# Mutating a nanobody against a Clostridiaceae DUF4367 protein

The nanobody covers an exposed strand edge, a neighbouring patch of aromatic and aliphatic side chains, and a charged loop on its target, a DUF4367 domain-containing protein from Clostridiaceae. All structures and binding effects here are model predictions, not experimental findings.

Target: MKKNASILLLIALAFTLLACKKDIPEAAYMDFITQLEEMNFSVNAEVTDKDILQGERRWLTVNETEHITVYLYDSGSSMEKDASNIDEGGTGYHNGNDSVEISWVSYPHFYKTDNIIILYVGEDETMIHALEDILGDQFAGYQG

Starting nanobody: EVQLVESGGGLVQAGGSLRLSCVASGISISNGSLAWYRQPPGNERDWVATINEEYKASADSVKGRFTVSRDNAKNTLYLQMNSLEPEDTATYYCWDYSEGIWGQGTLVTVSS

The two are predicted to dock like this:
């Protein structure tokens, strides 16, 4: 008479294991935040909604005034695949048969490393230079 | 409970305009990503437009004719549809990326 309870327990354990196996490496993301803080920026980070890119989004407020979006992927190859969908100017995204045009509120700057894409939408030269020091050249966006 | 409710659909002549609304409840749209999709009769849902705090994006098929916007005080997403064509006939759905939920849809019929 306890067979249904045992089956439910095994199903519950399976769901628990599946939920715990969300495997998005965070090391590159945490290292990026650490490097910003070592350059004397204050960083407040939040998890936020996904958007048209495939990565999981983090919303960073830097020095209370600038914002950086970080997209996290389960691997470097997943990141590179999504990054390749962004056109050189950062105003187009092309995924399979779909073509998308993007109207940014300011100037987009896209960087990538390891399993993350970093997006800065803005004009602050101090921020742009800091990002270039940490991440190297933009792969897409406004080249100013 | 999170809900999205679309409205503003109807019958319109080719070349006409409509404004669709999507009222959200149980969630704030001010810091979220939201989209419009459409499902033509007998076809799959197609992406139309997305808006978030950093950008607006739209499909090339509606470029220059449709504009997505939002009013955070009213917790409402909008789609302004201009220069409508018969090919725009579809049920239009609101989508919230965070909750992964759809609205019930609003039908737009464009007659020639």

Numbering is sequential along each chain, without an antibody scheme. The binder's CDR2 pairs, backbone to backbone, with target Glu101, Ser103 and Val105, while CDR1 and CDR3 meet the target loop at Asp49 to Asp51. Each round mutates the reference, the best binder so far.

## Round 1: Lys56Pro

The Lys56Pro variant is dropped, with far worse predicted binding. Lys56 in CDR2 makes a backbone hydrogen bond with target Ser103, whereas the variant cannot be placed confidently. Proline lacks an amide hydrogen and constrains the backbone, which probably disrupts the pairing.

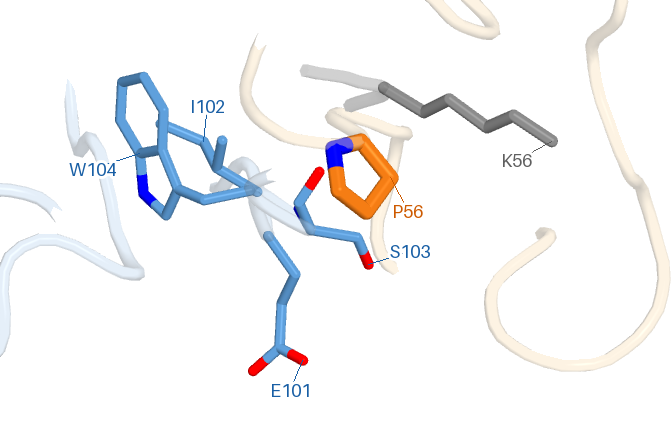
Lys56Pro laid onto the reference pose near target Ile102, Ser103 and Trp104, with the old side chain gray, the new one orange and target residues blue. In every panel, a dashed line is a polar contact in that particular model; the text follows the consensus of the predictions, so the two can differ.

## Round 2: Tyr55Asp/Ser98Gln

The verdict on Tyr55Asp/Ser98Gln is sharply reduced predicted binding. Tyr55 in CDR2 lies against target Asp51, Ile52, Ile102 and Trp104, hydrogen bonding to the first two; Ser98 in CDR3 touches target Asp49. No reliable pose remains. Aspartate may suit this hydrophobic, partly acidic site poorly, but either mutation could be responsible.

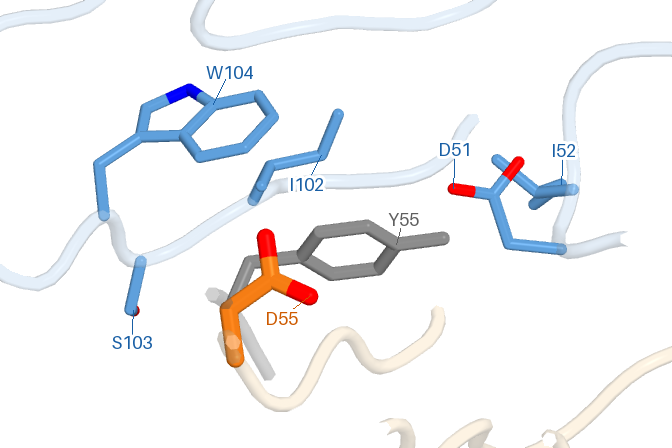
Tyr55Asp beside target Asp51, Ile52, Ile102 and Trp104.

## Round 3: Tyr55Trp

Tyr55Trp in the binder is expected to lower affinity, and the binding geometry becomes uncertain. Tryptophan stays aromatic, but its larger ring may not fit between target Ile52, Ile102 and Trp104.

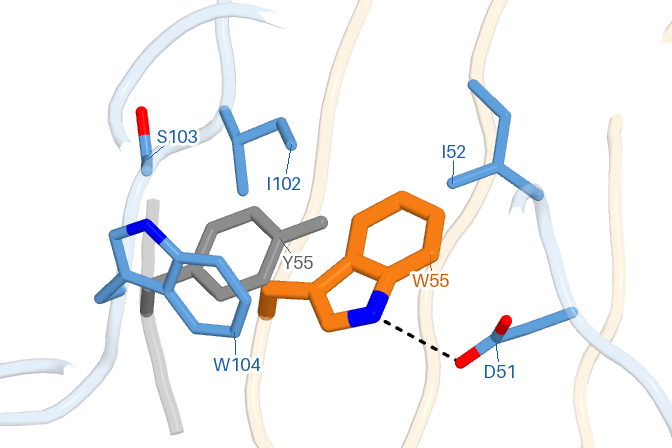
Tyr55Trp among target Ile52, Ile102 and Trp104.

## Round 4: Ser58Asn

The Ser58Asn variant brings no appreciable predicted gain or loss and is set aside. Both residues pair with target Glu101 through the CDR2 backbone, a bond that needs no particular side chain.

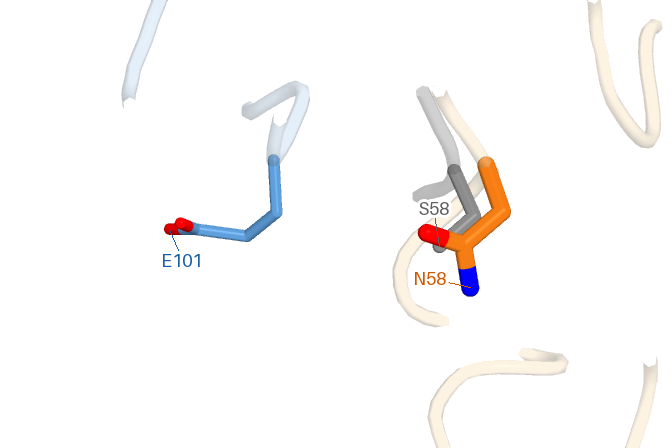
Ser58Asn next to target Glu101.

## Round 5: Ala57His

The verdict on Ala57His is much weaker predicted binding. Ala57 in CDR2 rests against target Ile102, and the variant has no dependable pose. A bulky, polar ring plausibly crowds the space that suits a methyl group.

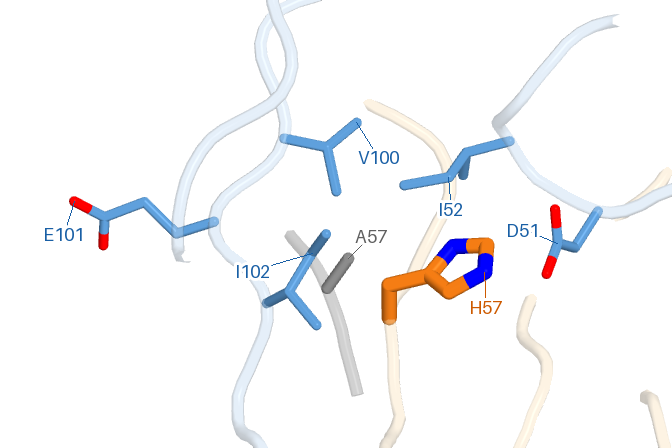
Ala57His near target Ile52, Val100 and Ile102.

## Round 6: Gly32Ser/Ser98Ala

Gly32Ser/Ser98Ala is expected to leave affinity about intact, so the reference stands. CDR1 position 32 still grazes target Asp49, and Ala98 leans on that aspartate as serine does, suggesting that the hydroxyl is dispensable.

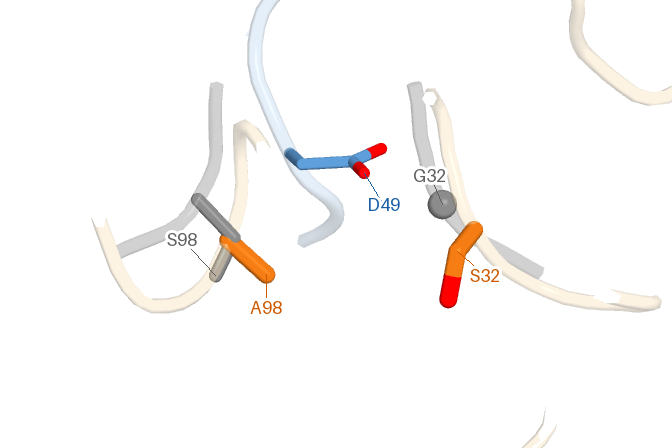
Gly32Ser and Ser98Ala around target Asp49.

## Round 7: Tyr55Ala/Lys56Ser

The Tyr55Ala/Lys56Ser variant is predicted to bind about as well and is not adopted. Ala55 retains only the contact with target Trp104, while Ser56 preserves the backbone bond to target Ser103. Tyrosine's wider contacts thus seem unnecessary here, unless Ser56 compensates for their loss.

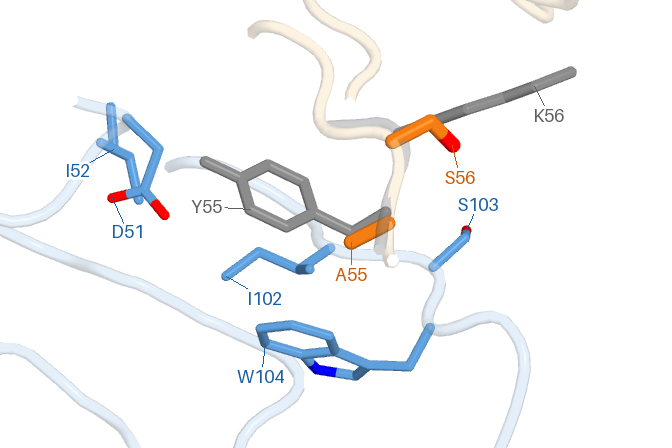
Tyr55Ala and Lys56Ser near target Ile102, Ser103 and Trp104.

## Round 8: Glu54Val/Tyr97Met

The verdict on Glu54Val/Tyr97Met is essentially unchanged predicted binding, leaving the reference in place. In CDR2, Val54 keeps glutamate's contact with target Trp59 and backbone bond to target Val105. It trades target Trp104 and a hydrogen bond to target Thr69 for target Val121. In CDR3, Met97 touches target Asp49 and Lys50 instead of Lys50 and Asp51. These exchanges may cancel.

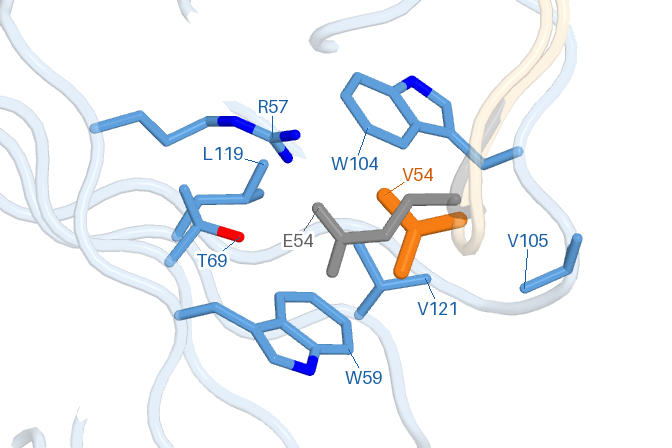
Glu54Val among target Trp59, Thr69, Val105 and Val121.

## Round 9: Glu54His/Ser58Thr

Glu54His/Ser58Thr is expected to lower affinity. The reference pairs these positions with target Val105 and Glu101, but the variant's placement is unreliable. Histidine may fit poorly beside target Trp59, though threonine's effect cannot be separated.

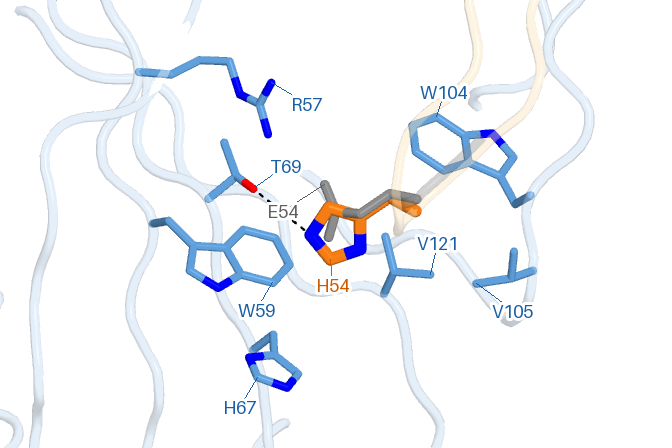
Glu54His near target Trp59, Thr69 and Val105.

## Round 10: Asn52Arg/Glu54Leu

The Asn52Arg/Glu54Leu variant is a keeper: predicted to bind better, it becomes the reference. Asn52 in CDR2 only brushes target Asp51 and Arg57. Arginine forms a salt bridge with target Asp49 and lies against Asp51, despite the like charge of target Arg57 nearby. Leu54 gives up the Thr69 and Trp104 contacts but nestles against target Trp59, Val105 and Val121, keeping its backbone bond.

Charge pairing and hydrophobic burial could both contribute. Together they apparently outweigh lost hydrogen bonds from binder Ser33 and Tyr55 to target Asp49 and Asp51, and binder Ala57's lost packing against target Ile102.

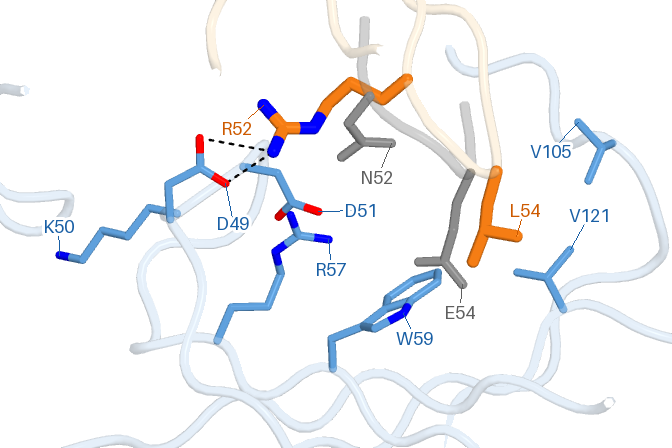
Asn52Arg and Glu54Leu with target Asp49, Asp51, Arg57, Trp59, Val105 and Val121.

## Round 11: Glu53Leu

The verdict on Glu53Leu is improved predicted binding, and it joins the reference. Glu53 in CDR2 touches target Trp59 and, in the preceding design, forms a salt bridge with target Arg57. Leucine keeps only the tryptophan contact. A nonpolar side chain on that ring seems worth more than the ion pair, perhaps because it is easier to remove from water.

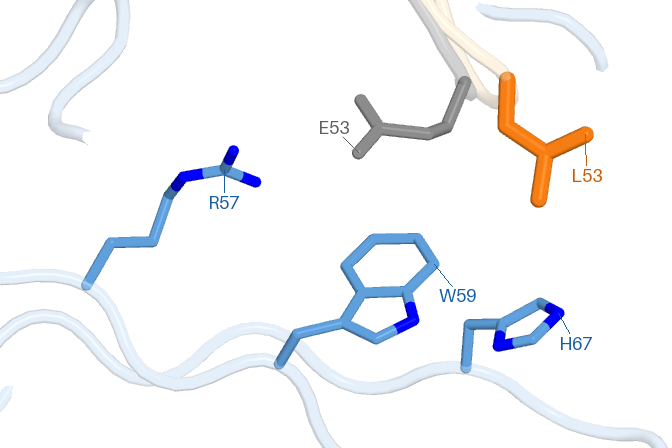
Glu53Leu near target Arg57, Trp59 and His67.

## Round 12: Arg52Asn/Lys56Met

Arg52Asn/Lys56Met is expected to lower affinity greatly. Asn52 loses the salt bridge to target Asp49 and makes no stable contact, while Met56 retains the backbone bond to target Ser103. The pose shifts: binder Leu54 exchanges packing on target Val105 for Trp104, and framework Asp60 loses its backbone bond to target Ser99. The missing salt bridge is the likelier cause.

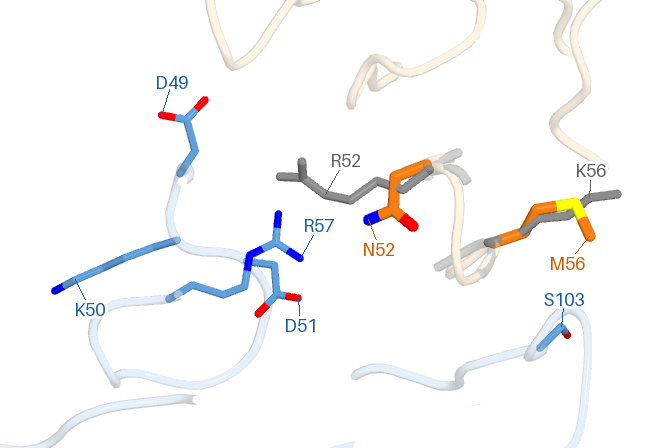
Arg52Asn and Lys56Met with target Asp49, Arg57 and Ser103.

## Round 13: Tyr55Met

The Tyr55Met variant is discarded, with far poorer predicted binding and no trustworthy pose. Tyr55 now sits against target Ile52, Ile102 and Trp104, and flexible methionine may not reproduce its shape. The contacts do not explain why alanine is tolerated in round 7, albeit in a different background.

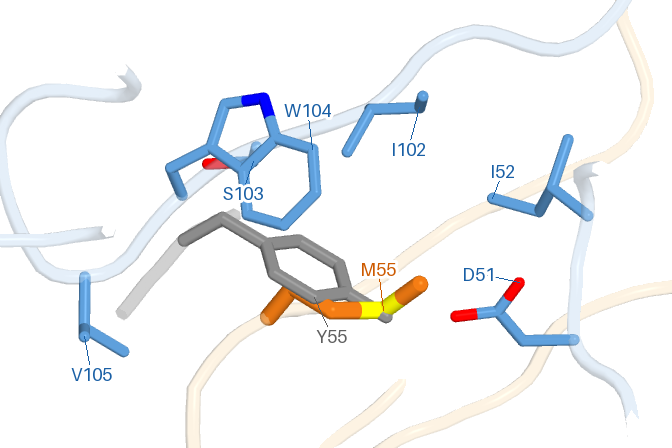
Tyr55Met among target Ile52, Ile102 and Trp104.

## Round 14: Lys56Met/Ser58Tyr

The verdict on Lys56Met/Ser58Tyr is improved predicted binding, so both enter the reference. The backbone bonds to target Ser103 and Glu101 persist, and Met56 adds packing against Ser103. Tyr58 gains no evident contact, but neither mutation can be credited alone. Methionine's presence here further implicates Arg52Asn in round 12.

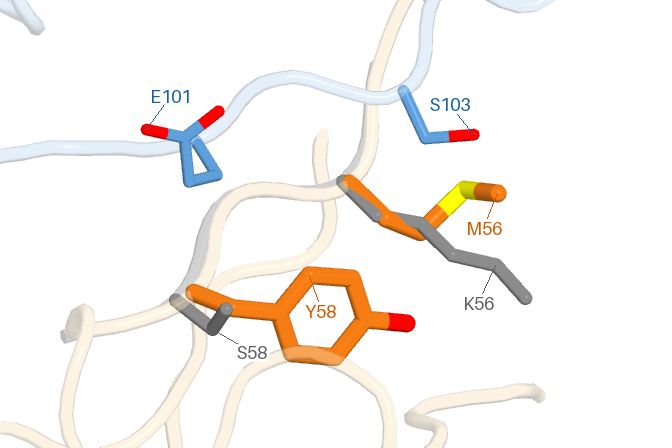
Lys56Met and Ser58Tyr alongside target Ser103 and Glu101.

## Round 15: Arg52Gly

Arg52Gly in the binder is expected to lower affinity steeply, and no convincing pose emerges. Glycine cannot bridge to target Asp49 and may also loosen CDR2. This single mutation shows how heavily the modelled complex depends on Arg52.

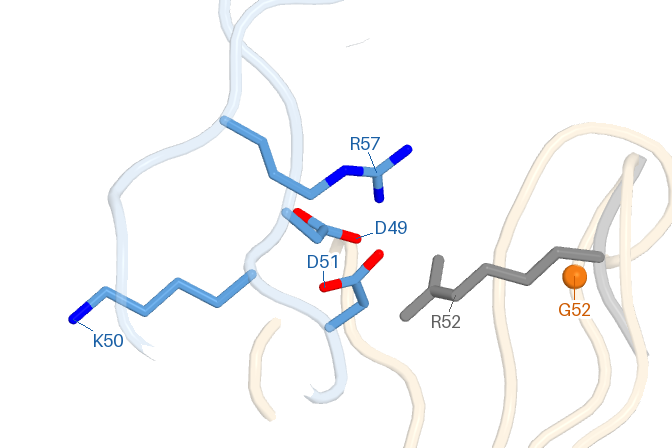
Arg52Gly near target Asp49, Asp51 and Arg57.

## Round 16: Arg52Ser/Tyr55Leu

The Arg52Ser/Tyr55Leu variant is dropped, being predicted to bind far worse. Its placement is uncertain. Serine cannot supply the charge that pairs with target Asp49, and leucine removes the ring lying against target Ile52, Ile102 and Trp104. Either loss might suffice.

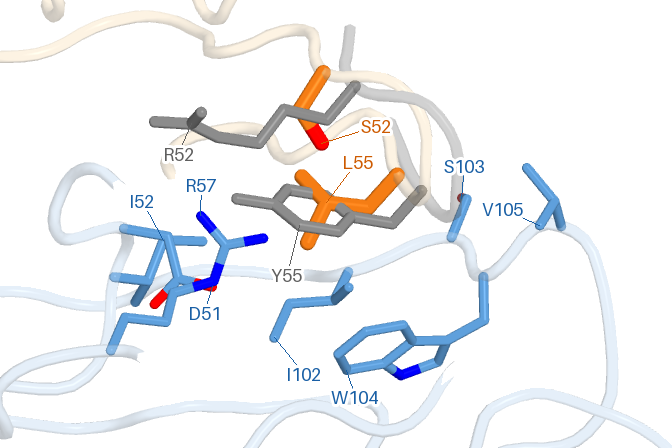
Arg52Ser and Tyr55Leu near target Asp51, Arg57, Ile102 and Trp104.

## Round 17: Ala57Val/Tyr97Lys

The verdict on Ala57Val/Tyr97Lys is greatly reduced predicted binding. Both original residues only skim the target. Val57 presses against target Ile52 and Ile102, and Lys97 forms a salt bridge with target Asp49. However, framework Asp60 loses its packing on target Ser99, and framework Lys63 its salt bridge with target Glu101. The new contacts may tilt the binder away from these partners.

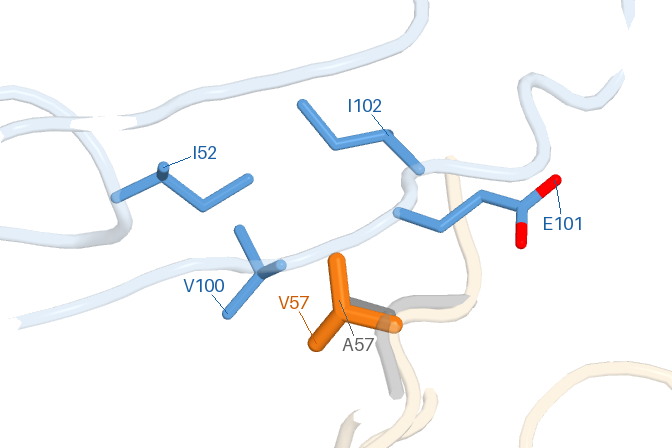
Ala57Val among target Ile52, Val100 and Ile102.

## The final design

The best design, from round 14, carries Asn52Arg/Glu53Leu/Glu54Leu/Lys56Met/Ser58Tyr, all in CDR2. It is predicted to bind far better than the starting nanobody, with moderate confidence in the interface.

Final nanobody: EVQLVESGGGLVQAGGSLRLSCVASGISISNGSLAWYRQPPGNERDWVATIRLLYMAYADSVKGRFTVSRDNAKNTLYLQMNSLEPEDTATYYCWDYSEGIWGQGTLVTVSS

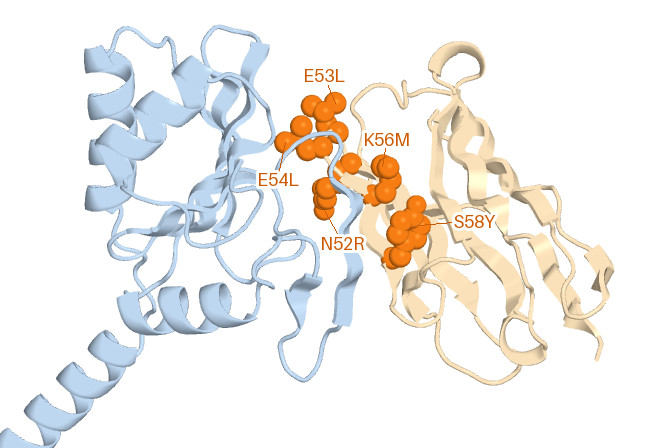
The final complex, with the target pale blue, the binder pale orange and the mutated side chains as orange spheres.

## What this target wants

The predictions favor a CDR2 whose backbone at positions 54, 56 and 58 pairs with target Val105, Ser103 and Glu101. They favor arginine at 52 for target Asp49, leucine at 53 for target Trp59, and leucine at 54 for the patch of target Trp59, His67, Val105 and Val121. Tyr55 suits target Ile52, Ile102 and Trp104, and Met56 and Tyr58 help as a pair. Framework Trp47, Asp60 and Lys63 complete the interface at target Val100, Ser99 and Glu101, respectively.

The predictions disfavor replacing Arg52, putting proline at 56, or exchanging Tyr55 for tryptophan or methionine. Aspartate or leucine at 55 is also suspect, though each appears only in a double mutant. Position 57 seems best left small, and added contacts deserve caution when they come at the expense of the framework's hold on the target.